Client: The target is a thioredoxin family protein from Metamycoplasmataceae: MFSLLKFKEAEEFIKNNPNNIIYLLFTTNWCGDCHMMMPICESVSYEYSNHDNISFIQVDAEEAGIFRKDSPYKVERVPTHVFIKNSKIRSIMYEYITKDIIINEIDQLRYEK

The starting nanobody, numbered sequentially, is: QVQLVETGGGLVQPGGSLKLSCAASGSTSSIGAIGWYRQAPGKQRELVATMFNGRGFISEDSVKGRFTISRDNAKNTVYLQMNSLKPEDTAVYYCNARARGFFLQEYWGQGTQVTVSS

This is the structural model for those sequences.
């Protein structure tokens, strides 16, 4: 299940949990596509609820001060979907994406050698 | 609909220890992250420690190695163990909880005073 973290908290979690796969979702309060994505993203999180090494984090991009700013997360639009493994960004996707795209990305990271 | 109650603050000498408790009640299943902030006189409130996804971490460098955060899930209670206390740790300590979901919703406790003085 997704949890809202401050940007500093999210960065500390990423650094301190290198063995975790992290689905990091950047949103804003005014973002309509974020509202449409919410049920889809939560549905994905429930499918992995028994995987303690997969974490689901939401950060408000404006509160973090990185919306359309130069950063490694490249939060150019919202929602921005960032997939992390070994404390490194592995992929970035934008706006509406399907449940299957999200599951495929998480599973590729889970089985990567 | 979440209430947070802090206990365990007080006056302690440098080098001493305190254990703060934050008991959560109400819609506690909606809590995604819970932790501690502190605010010293004349300073901005700062993040100290967070409990998220069963893992605790310290966010303030000056207290790493001295403070530990833990949780008792059965009691919906989060603890901040504070060891080797220094005068600069003097502050009001606030419990903070953030809800699960995609919209910011925060809950704050009333705060508990910690005073470290010779």
């Amino acid at each position: 299940m997704f949890s809202l973290l401050k940007f500093k908290e999210a960065e500390e979690f990423i650094k301190n949990n290198p063995n975790n796969i992290i689905y990091l979702l950047f949103t804003t309060n005014w973002c309509g596509d974020c509202h449409m994505m919410m049920p889809i993203c939560e549905s994905v999180s429930y499918e992995y609820s028994n995987h303690d090494n997969i974490s689901f984090i939401q950060v408000d991009a404006e509160e973090a001060g990185i919306f359309r700013k130069d950063s490694p997360y490249k939060v150019e639009r919202v929602p921005t979907h960032v997939f992390i493994k070994n404390s490194k960004i592995r992929s970035i996707m934008y706006e509406y994406i399907t449940k299957d795209i999200i599951i495929n990305e998480i599973d590729q990271l889970r089985y990567e050698k | 609909q979440v209430q947070l109650v802090e206990t365990g603050g007080g006056l302690v000498q440098p080098g001493g220890s305190l254990k703060l408790s934050c008991a959560a009640s109400g819609s506690t299943s909606s809590i995604g992250a819970i932790g501690w902030y502190r605010q010293a006189p004349g300073k901005q409130r700062e993040l100290v420690a967070t409990m998220f996804n069963g893992r605790g971490f310290i966010s303030e460098d000056s207290v790493k190695g001295r403070f530990t955060i833990s949780r008792d899930n059965a009691k919906n209670t989060v603890y901040l163990q504070m060891n080797s206390l220094k005068p600069e740790d003097t502050a009001v300590y606030y419990c903070n909880a953030r809800a699960r979901g995609f919209f910011l919703q925060e809950y704050w406790g009333q705060g508990t005073q910690v005073t470290v003085s010779s």

Consultant: All structures and binding effects here are computed rather than measured, and may be mistaken.

Client: The binder's Leu104, in CDR3, rests against the target's Leu4. Would swapping the starting design for the L104Q variant improve our hit?

Consultant: Yes, a predicted improvement, so it becomes the running best. Gln104 has no lasting contact, and the binder's Arg100 leaves the target's Met1, so the contacts don't explain the gain.

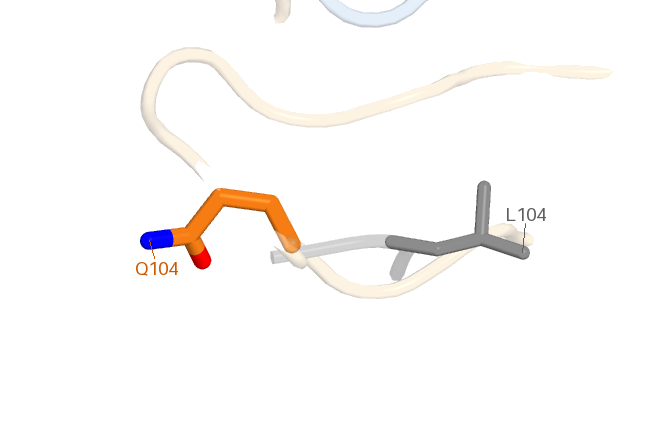
L104Q, with no target residue near enough to draw; close-ups show old side chains gray, new ones orange and target residues blue. Dashes in these pictures mark polar contacts in a single prediction; only those that persist from model to model count as bonds in the text.

Client: Our Phe52, in CDR2, sits against the target's Ser3, Leu5, Phe13 and Ile57. Does F52L make this a weaker binder?

Consultant: Yes, weaker in the prediction. Leucine keeps those contacts except Ile57, and probably fills this largely hydrophobic patch less well than a flat ring.

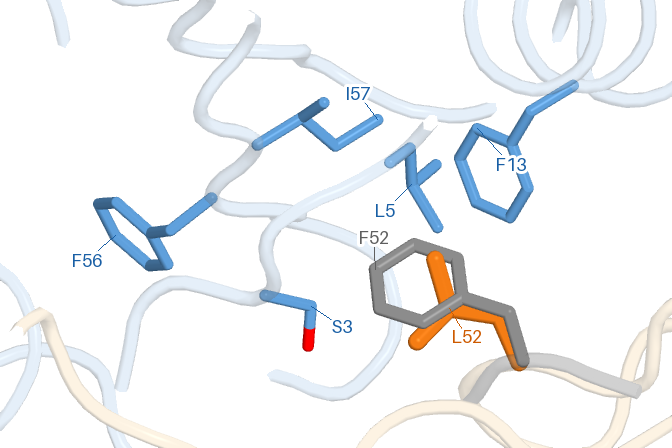
F52L with target Ser3, Leu5, Phe13 and Ile57.

Client: In CDR3, Arg98 forms a salt bridge with the target's Glu9, while Phe103 has no regular partner. What's the likely effect of R98N with F103H?

Consultant: Likely a large loss in binding, with no reliable pose. Neutral asparagine cannot keep the charge pairing, which may matter, but the histidine could also contribute.

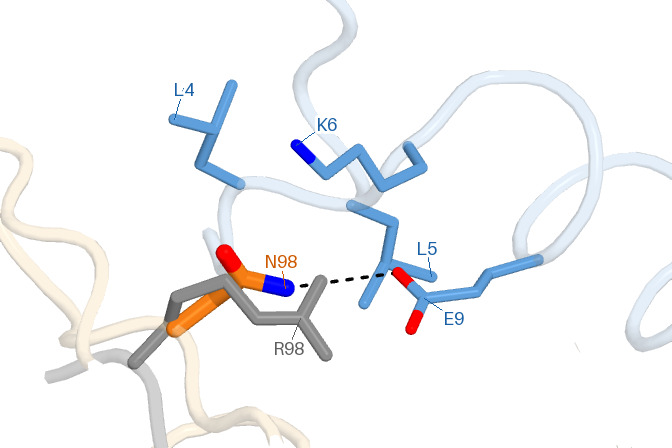
R98N with target Leu4, Leu5, Lys6 and Glu9.

Client: Our Phe57, in CDR2, lies against the target's Glu9, Glu12 and Phe13, and Gly101, in CDR3, hydrogen-bonds backbone to backbone with its Phe2. Would F57A with G101M improve on the running best?

Consultant: No, a large predicted setback. The binder shifts, Ala57 holds nothing steadily, and Met101 packs against target Phe2 without the backbone bond. Either the missing ring or the bulk replacing glycine could be responsible.

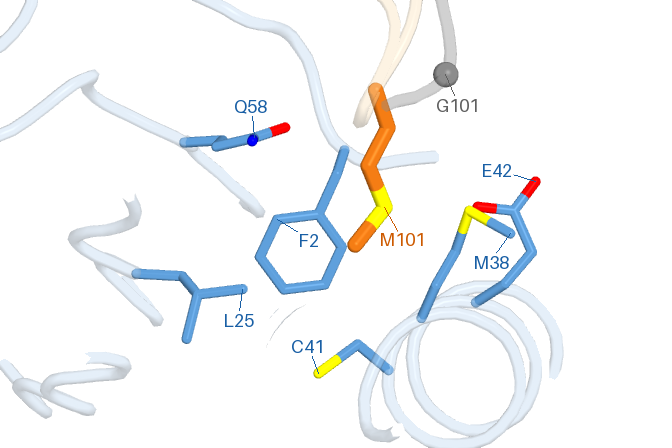
G101M with target Phe2, Met38, Glu42 and Gln58.

Client: Ser59, in CDR2, touches the target's Lys8 and bonds to it through the backbone, and our CDR3 Glu106 pairs with its Lys6. Do S59E and E106Q weaken binding?

Consultant: Yes, it's predicted to be far weaker, with no dependable pose. A new negative charge near the target's Glu9 and Glu12 could be repelled, and Gln106 gives up a salt bridge. The two effects can't be separated.

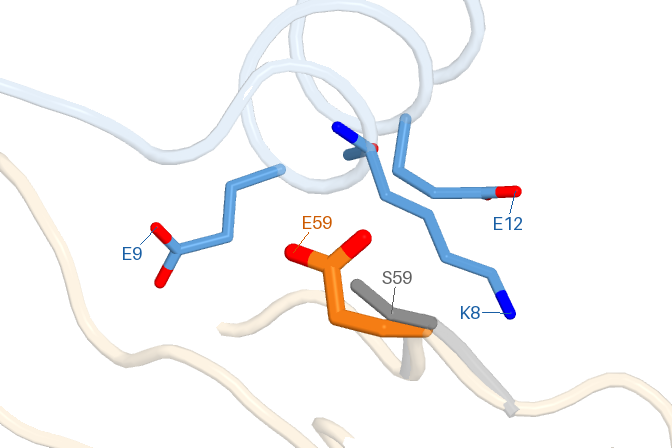
S59E, laid onto the earlier pose, with target Lys8, Glu9 and Glu12.

Client: Gly32, in CDR1, only grazes the target's Ser3. What should we expect from G32T?

Consultant: Likely a large loss in binding. Thr32 does pack against Ser3, but our Gly101 loses its backbone bond to target Phe2, and our Arg55 leaves target Phe13. In this setting, the added bulk seems to unsettle other contacts.

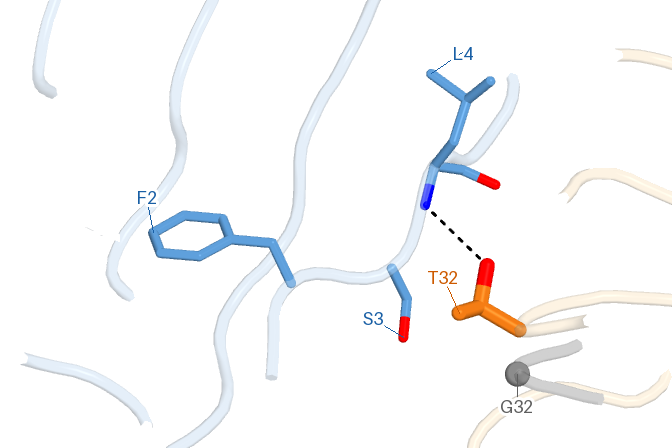
G32T with target Phe2, Ser3 and Leu4.

Client: Our Ser59 still holds the target's Lys8, and Glu106 its Lys6. Would the variant with S59I and E106S be a better hit?

Consultant: No, it's predicted to be a lateral move, so the running best stays. The binder repositions, Ile59 makes a backbone hydrogen bond to target Asn16, and Ser106 has no steady partner. Our Arg55 gains bonds to target Asn20 and Ser49, perhaps compensating. The Lys6 salt bridge looks dispensable in this pose.

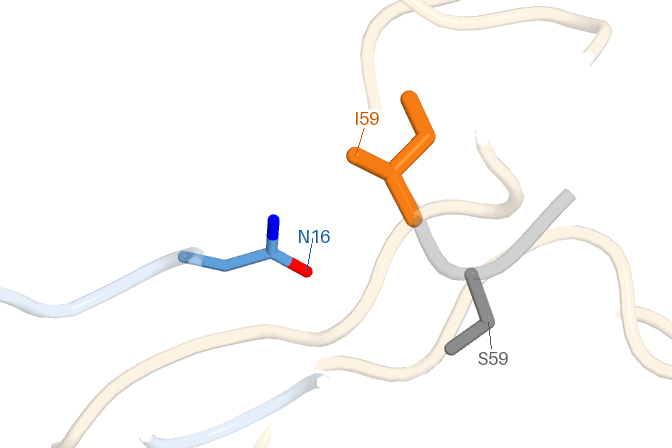
S59I with target Asn16, the old binder laid onto the new pose.

Client: Arg55, in CDR2, leans on the target's Phe13 and hydrogen-bonds to its Asn17. Does R55G make the binder weaker?

Consultant: Yes, far weaker by prediction, and no convincing pose emerges. Glycine offers neither arginine's reach nor its hydrogen-bonding tip, and may also loosen the loop. As a lone change, this points to Arg55 as an anchor.

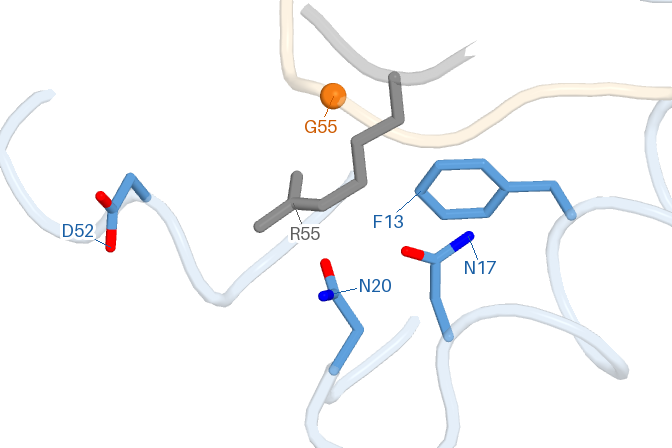
R55G, laid onto the earlier pose, with target Phe13, Asn17, Asn20 and Asp52.

Client: Phe102, in CDR3, nestles among the target's Phe2, Leu25, Met38, Cys41, Glu42 and Gln58. What's the likely effect of F102M?

Consultant: Likely a loss in binding. Met102 keeps no stable contact. Methionine is hydrophobic too, so the site seems to favor the ring's breadth and rigidity.

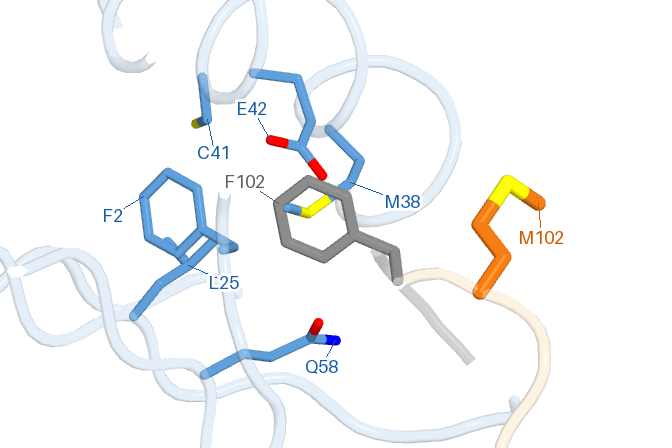
F102M with target Phe2, Leu25, Met38, Cys41, Glu42 and Gln58.

Client: Neither Phe103 nor Gln104 in our CDR3 consistently touches the target. Would F103T with Q104M improve our hit?

Consultant: Yes, a predicted improvement, and both changes enter the running best. Thr103 stays free, while Met104 lies against target Asp60 and Glu63. The pose shifts: our Gly32 and Asn53 now bond to target Ser3, and Asn53 also to the Met1 backbone. That new seating may explain the gain, but neither change can take sole credit.

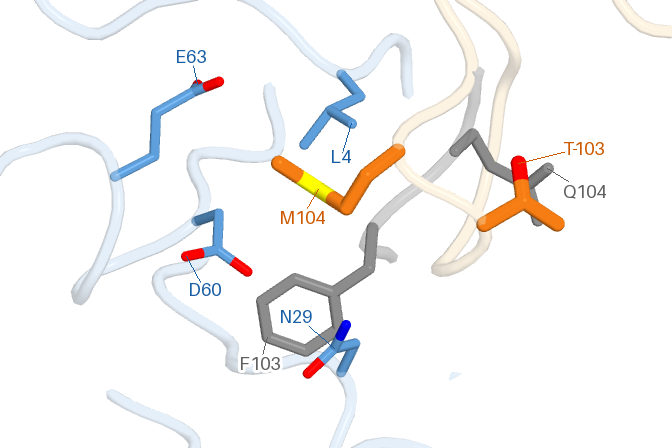
F103T and Q104M with target Leu4, Asn29, Asp60 and Glu63, the old binder laid onto the new pose.

Client: Our Arg55 now touches the target's Phe13 and bonds to its Asn20, Asp52, Ile54 and Ser55. Our Phe102 meets its Thr27, Asn29, Cys34, His35 and Met38. Do R55Q and F102K weaken binding?

Consultant: Yes, the modelled binding is far weaker. In a shifted pose, Gln55 bonds only to target Asn17, and Lys102 touches only Met38. Shortening the arginine and replacing the ring with a charged chain probably undermine two anchors at once.

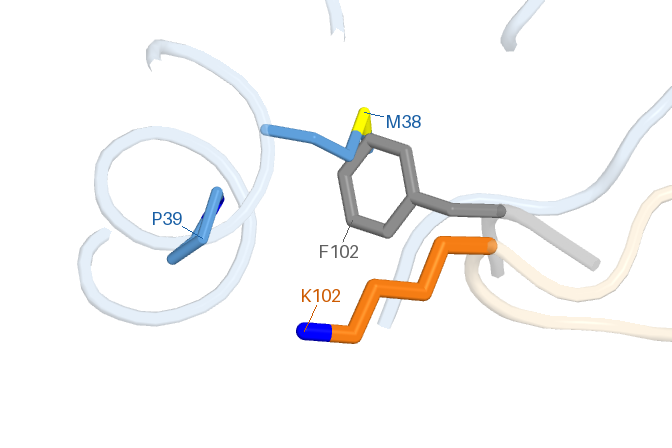
F102K with target Met38 and Pro39, the old binder laid onto the new pose.

Client: Our Gly101 makes a backbone bond to the target's Gln58, and Met104 rests on its Asp60 and Glu63. What's the likely effect of G101L with M104Y?

Consultant: Likely a large loss in binding. Tyr104 gains plenty, packing against target Leu4, Asn29 and Asp60 and bonding to Thr27, Thr28 and Gln58. But Leu101 merely brushes the target, and our Asn53 loses its bonds to target Met1 and Ser3. The loop may need glycine's flexibility, though the tyrosine could equally be at fault.

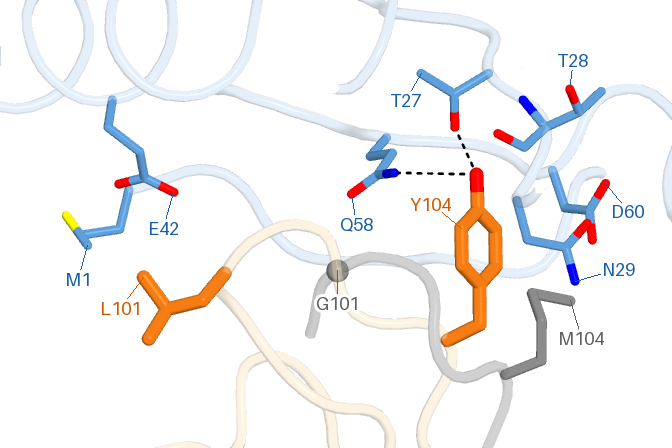
G101L and M104Y with target Thr27, Thr28, Asn29, Glu42, Gln58 and Asp60.

Client: Our Gly32 bonds through its backbone to the target's Ser3, and Phe52 covers its Ser3, Leu5, Phe13 and Ile57. Would G32L with F52L improve on the running best?

Consultant: No, a large predicted setback, without a trustworthy pose. F52L already cost something alone, and leucine at 32 may crowd the start of the target chain.

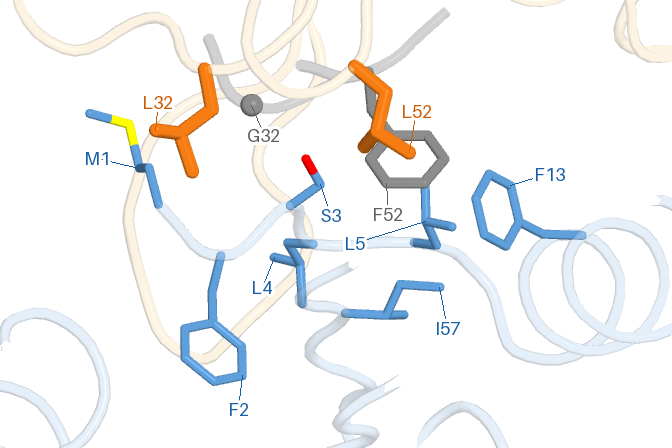
G32L and F52L with target Met1, Phe2, Ser3, Leu5, Phe13 and Ile57.

Client: Phe52 occupies that same patch, and our Ser59 just skims the target's Glu12. Do F52E and S59P make the binder weaker?

Consultant: Yes, far weaker in the prediction, which finds no credible pose. Burying glutamate against target Leu5 and Phe13 would be costly, and proline may distort our backbone. Either could suffice.

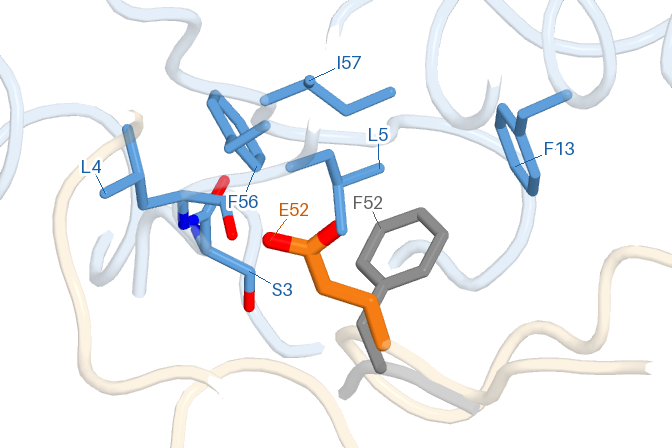
F52E, laid onto the earlier pose, with target Ser3, Leu5, Phe13 and Ile57.

Client: Our Phe102 sits by the target's Cys34, His35 and Met38, and Glu106 pairs with its Lys6. What would F102L with E106I likely do?

Consultant: Likely a large loss in binding, with the placement uncertain. An earlier variant tolerated losing that salt bridge, so I suspect the missing ring more, although isoleucine at 106 isn't tested alone.

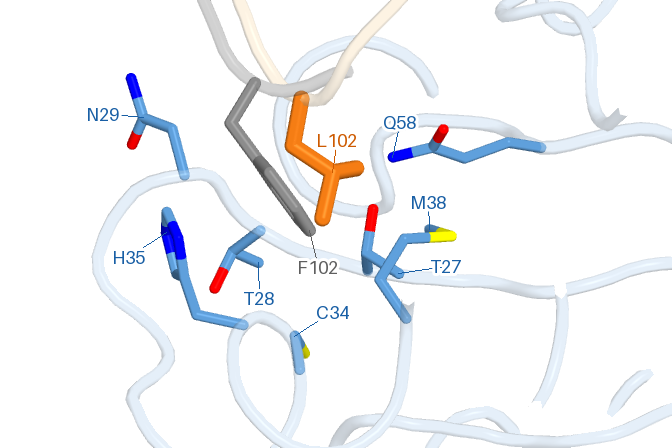
F102L, laid onto the earlier pose, with target Thr27, Asn29, Cys34, His35 and Met38.

Client: With Phe102 in that site and Met104 against the target's Asp60 and Glu63, would switching to F102P and M104V improve our hit?

Consultant: No, a large predicted setback, and no pose can be trusted. Proline removes the aromatic surface and constrains the loop, while valine lacks methionine's reach. Both may contribute.

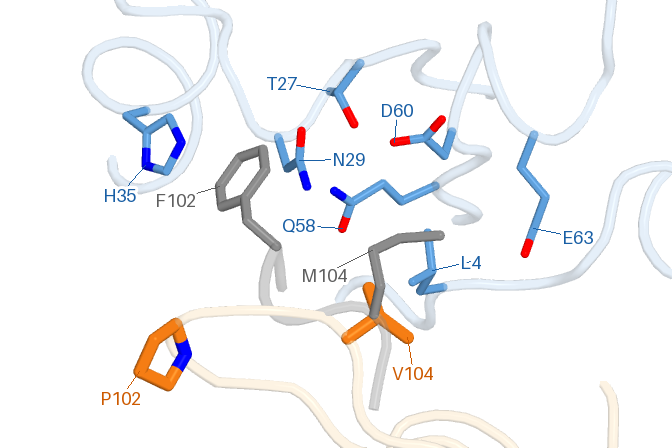
F102P and M104V, laid onto the earlier pose, with target Thr27, Asn29, His35, Asp60 and Glu63.

Client: Our Arg98 now pairs with the target's Glu63 but presses against its like-charged Lys6, and Met104 still touches Asp60 and Glu63 there. Do R98K and M104L weaken binding?

Consultant: Yes, it's predicted to be weaker. Lys98 pairs with target Glu9 instead, and Leu104 moves to target Leu4 and Lys6. Meanwhile our Thr50 and Arg55 lose bonds to target Glu9 and Asn20, respectively. Even these conservative changes may disturb CDR2's fit.

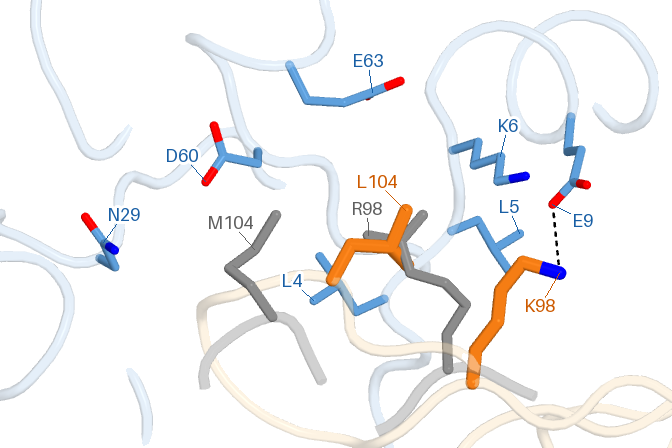
R98K and M104L with target Leu4, Lys6, Glu9, Asp60 and Glu63.

Client: Our Gly32 has its backbone bond to the target's Ser3, and Phe57 lies on its Glu9, Glu12 and Phe13. What's the likely effect of G32T with F57T?

Consultant: Likely a gain in binding, and both changes join the running best. Thr32 keeps that bond and packs against target Met1, Phe2 and Ser3, while Thr57 makes a backbone bond to target Asn17. The binder shifts, and our Arg55 reaches the backbone of target Tyr48 and Ser49. G32T alone hurt earlier, so its effect apparently depends on the accompanying F57T, the altered CDR3, or both.

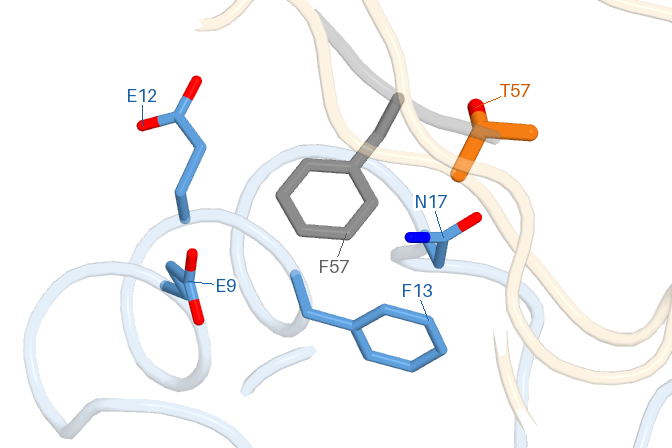
F57T with target Glu9, Glu12, Phe13 and Asn17.

Client: Our Phe52 now touches the target's Ser3, Leu5 and Phe13, and Asn53, beside it in CDR2, bonds to the backbone of its Met1. Would F52L with N53S improve our hit?

Consultant: No, a predicted setback. Ser53 keeps the bond and Leu52 even adds target Ile57, but our Arg55 loses its bonds to target Asn20, Tyr48 and Ser49. The original pair may position that arginine better.

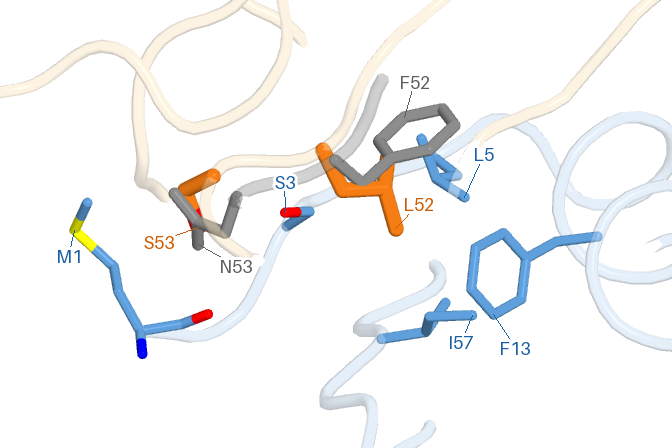
F52L and N53S with target Met1, Ser3, Leu5, Phe13 and Ile57.

Client: Which design comes out best overall?

Consultant: The one carrying G32T, F57T, F103T and L104M relative to the start. It is predicted to bind far better, with a confidently modelled interface.

Its sequence is: QVQLVETGGGLVQPGGSLKLSCAASGSTSSITAIGWYRQAPGKQRELVATMFNGRGTISEDSVKGRFTISRDNAKNTVYLQMNSLKPEDTAVYYCNARARGFTMQEYWGQGTQVTVSS

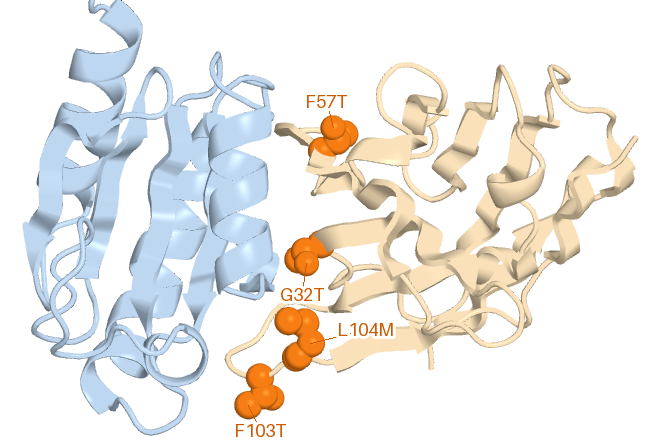
The final complex, target pale blue and binder pale orange, with side chains that differ from the start as orange spheres.

Client: What does this target want from a binder?

Consultant: The predictions favor two aromatic anchors: our Phe52 on the target's Ser3, Leu5 and Phe13, and our Phe102 by its Cys34, His35 and Met38. They also favor a long hydrogen-bond donor, our Arg55, reaching the target's backbone from Tyr48 to Ile54. Each of these fares worse when replaced alone.

Around them, the best model has our Thr32 and Asn53 holding the target's N-terminus, Arg98 paired with its Glu9, and Met104 against its Leu4 and Leu5. Small, polar threonines suit binder positions 57 and 103, though that evidence comes only from paired changes.

The predictions discourage losing either anchoring ring or shortening Arg55 and, less certainly, adding bulk at Gly101 or an acid at binder position 52 or 59. They favor judging each change in its current pose, because extra local contacts can come at the expense of others across the interface.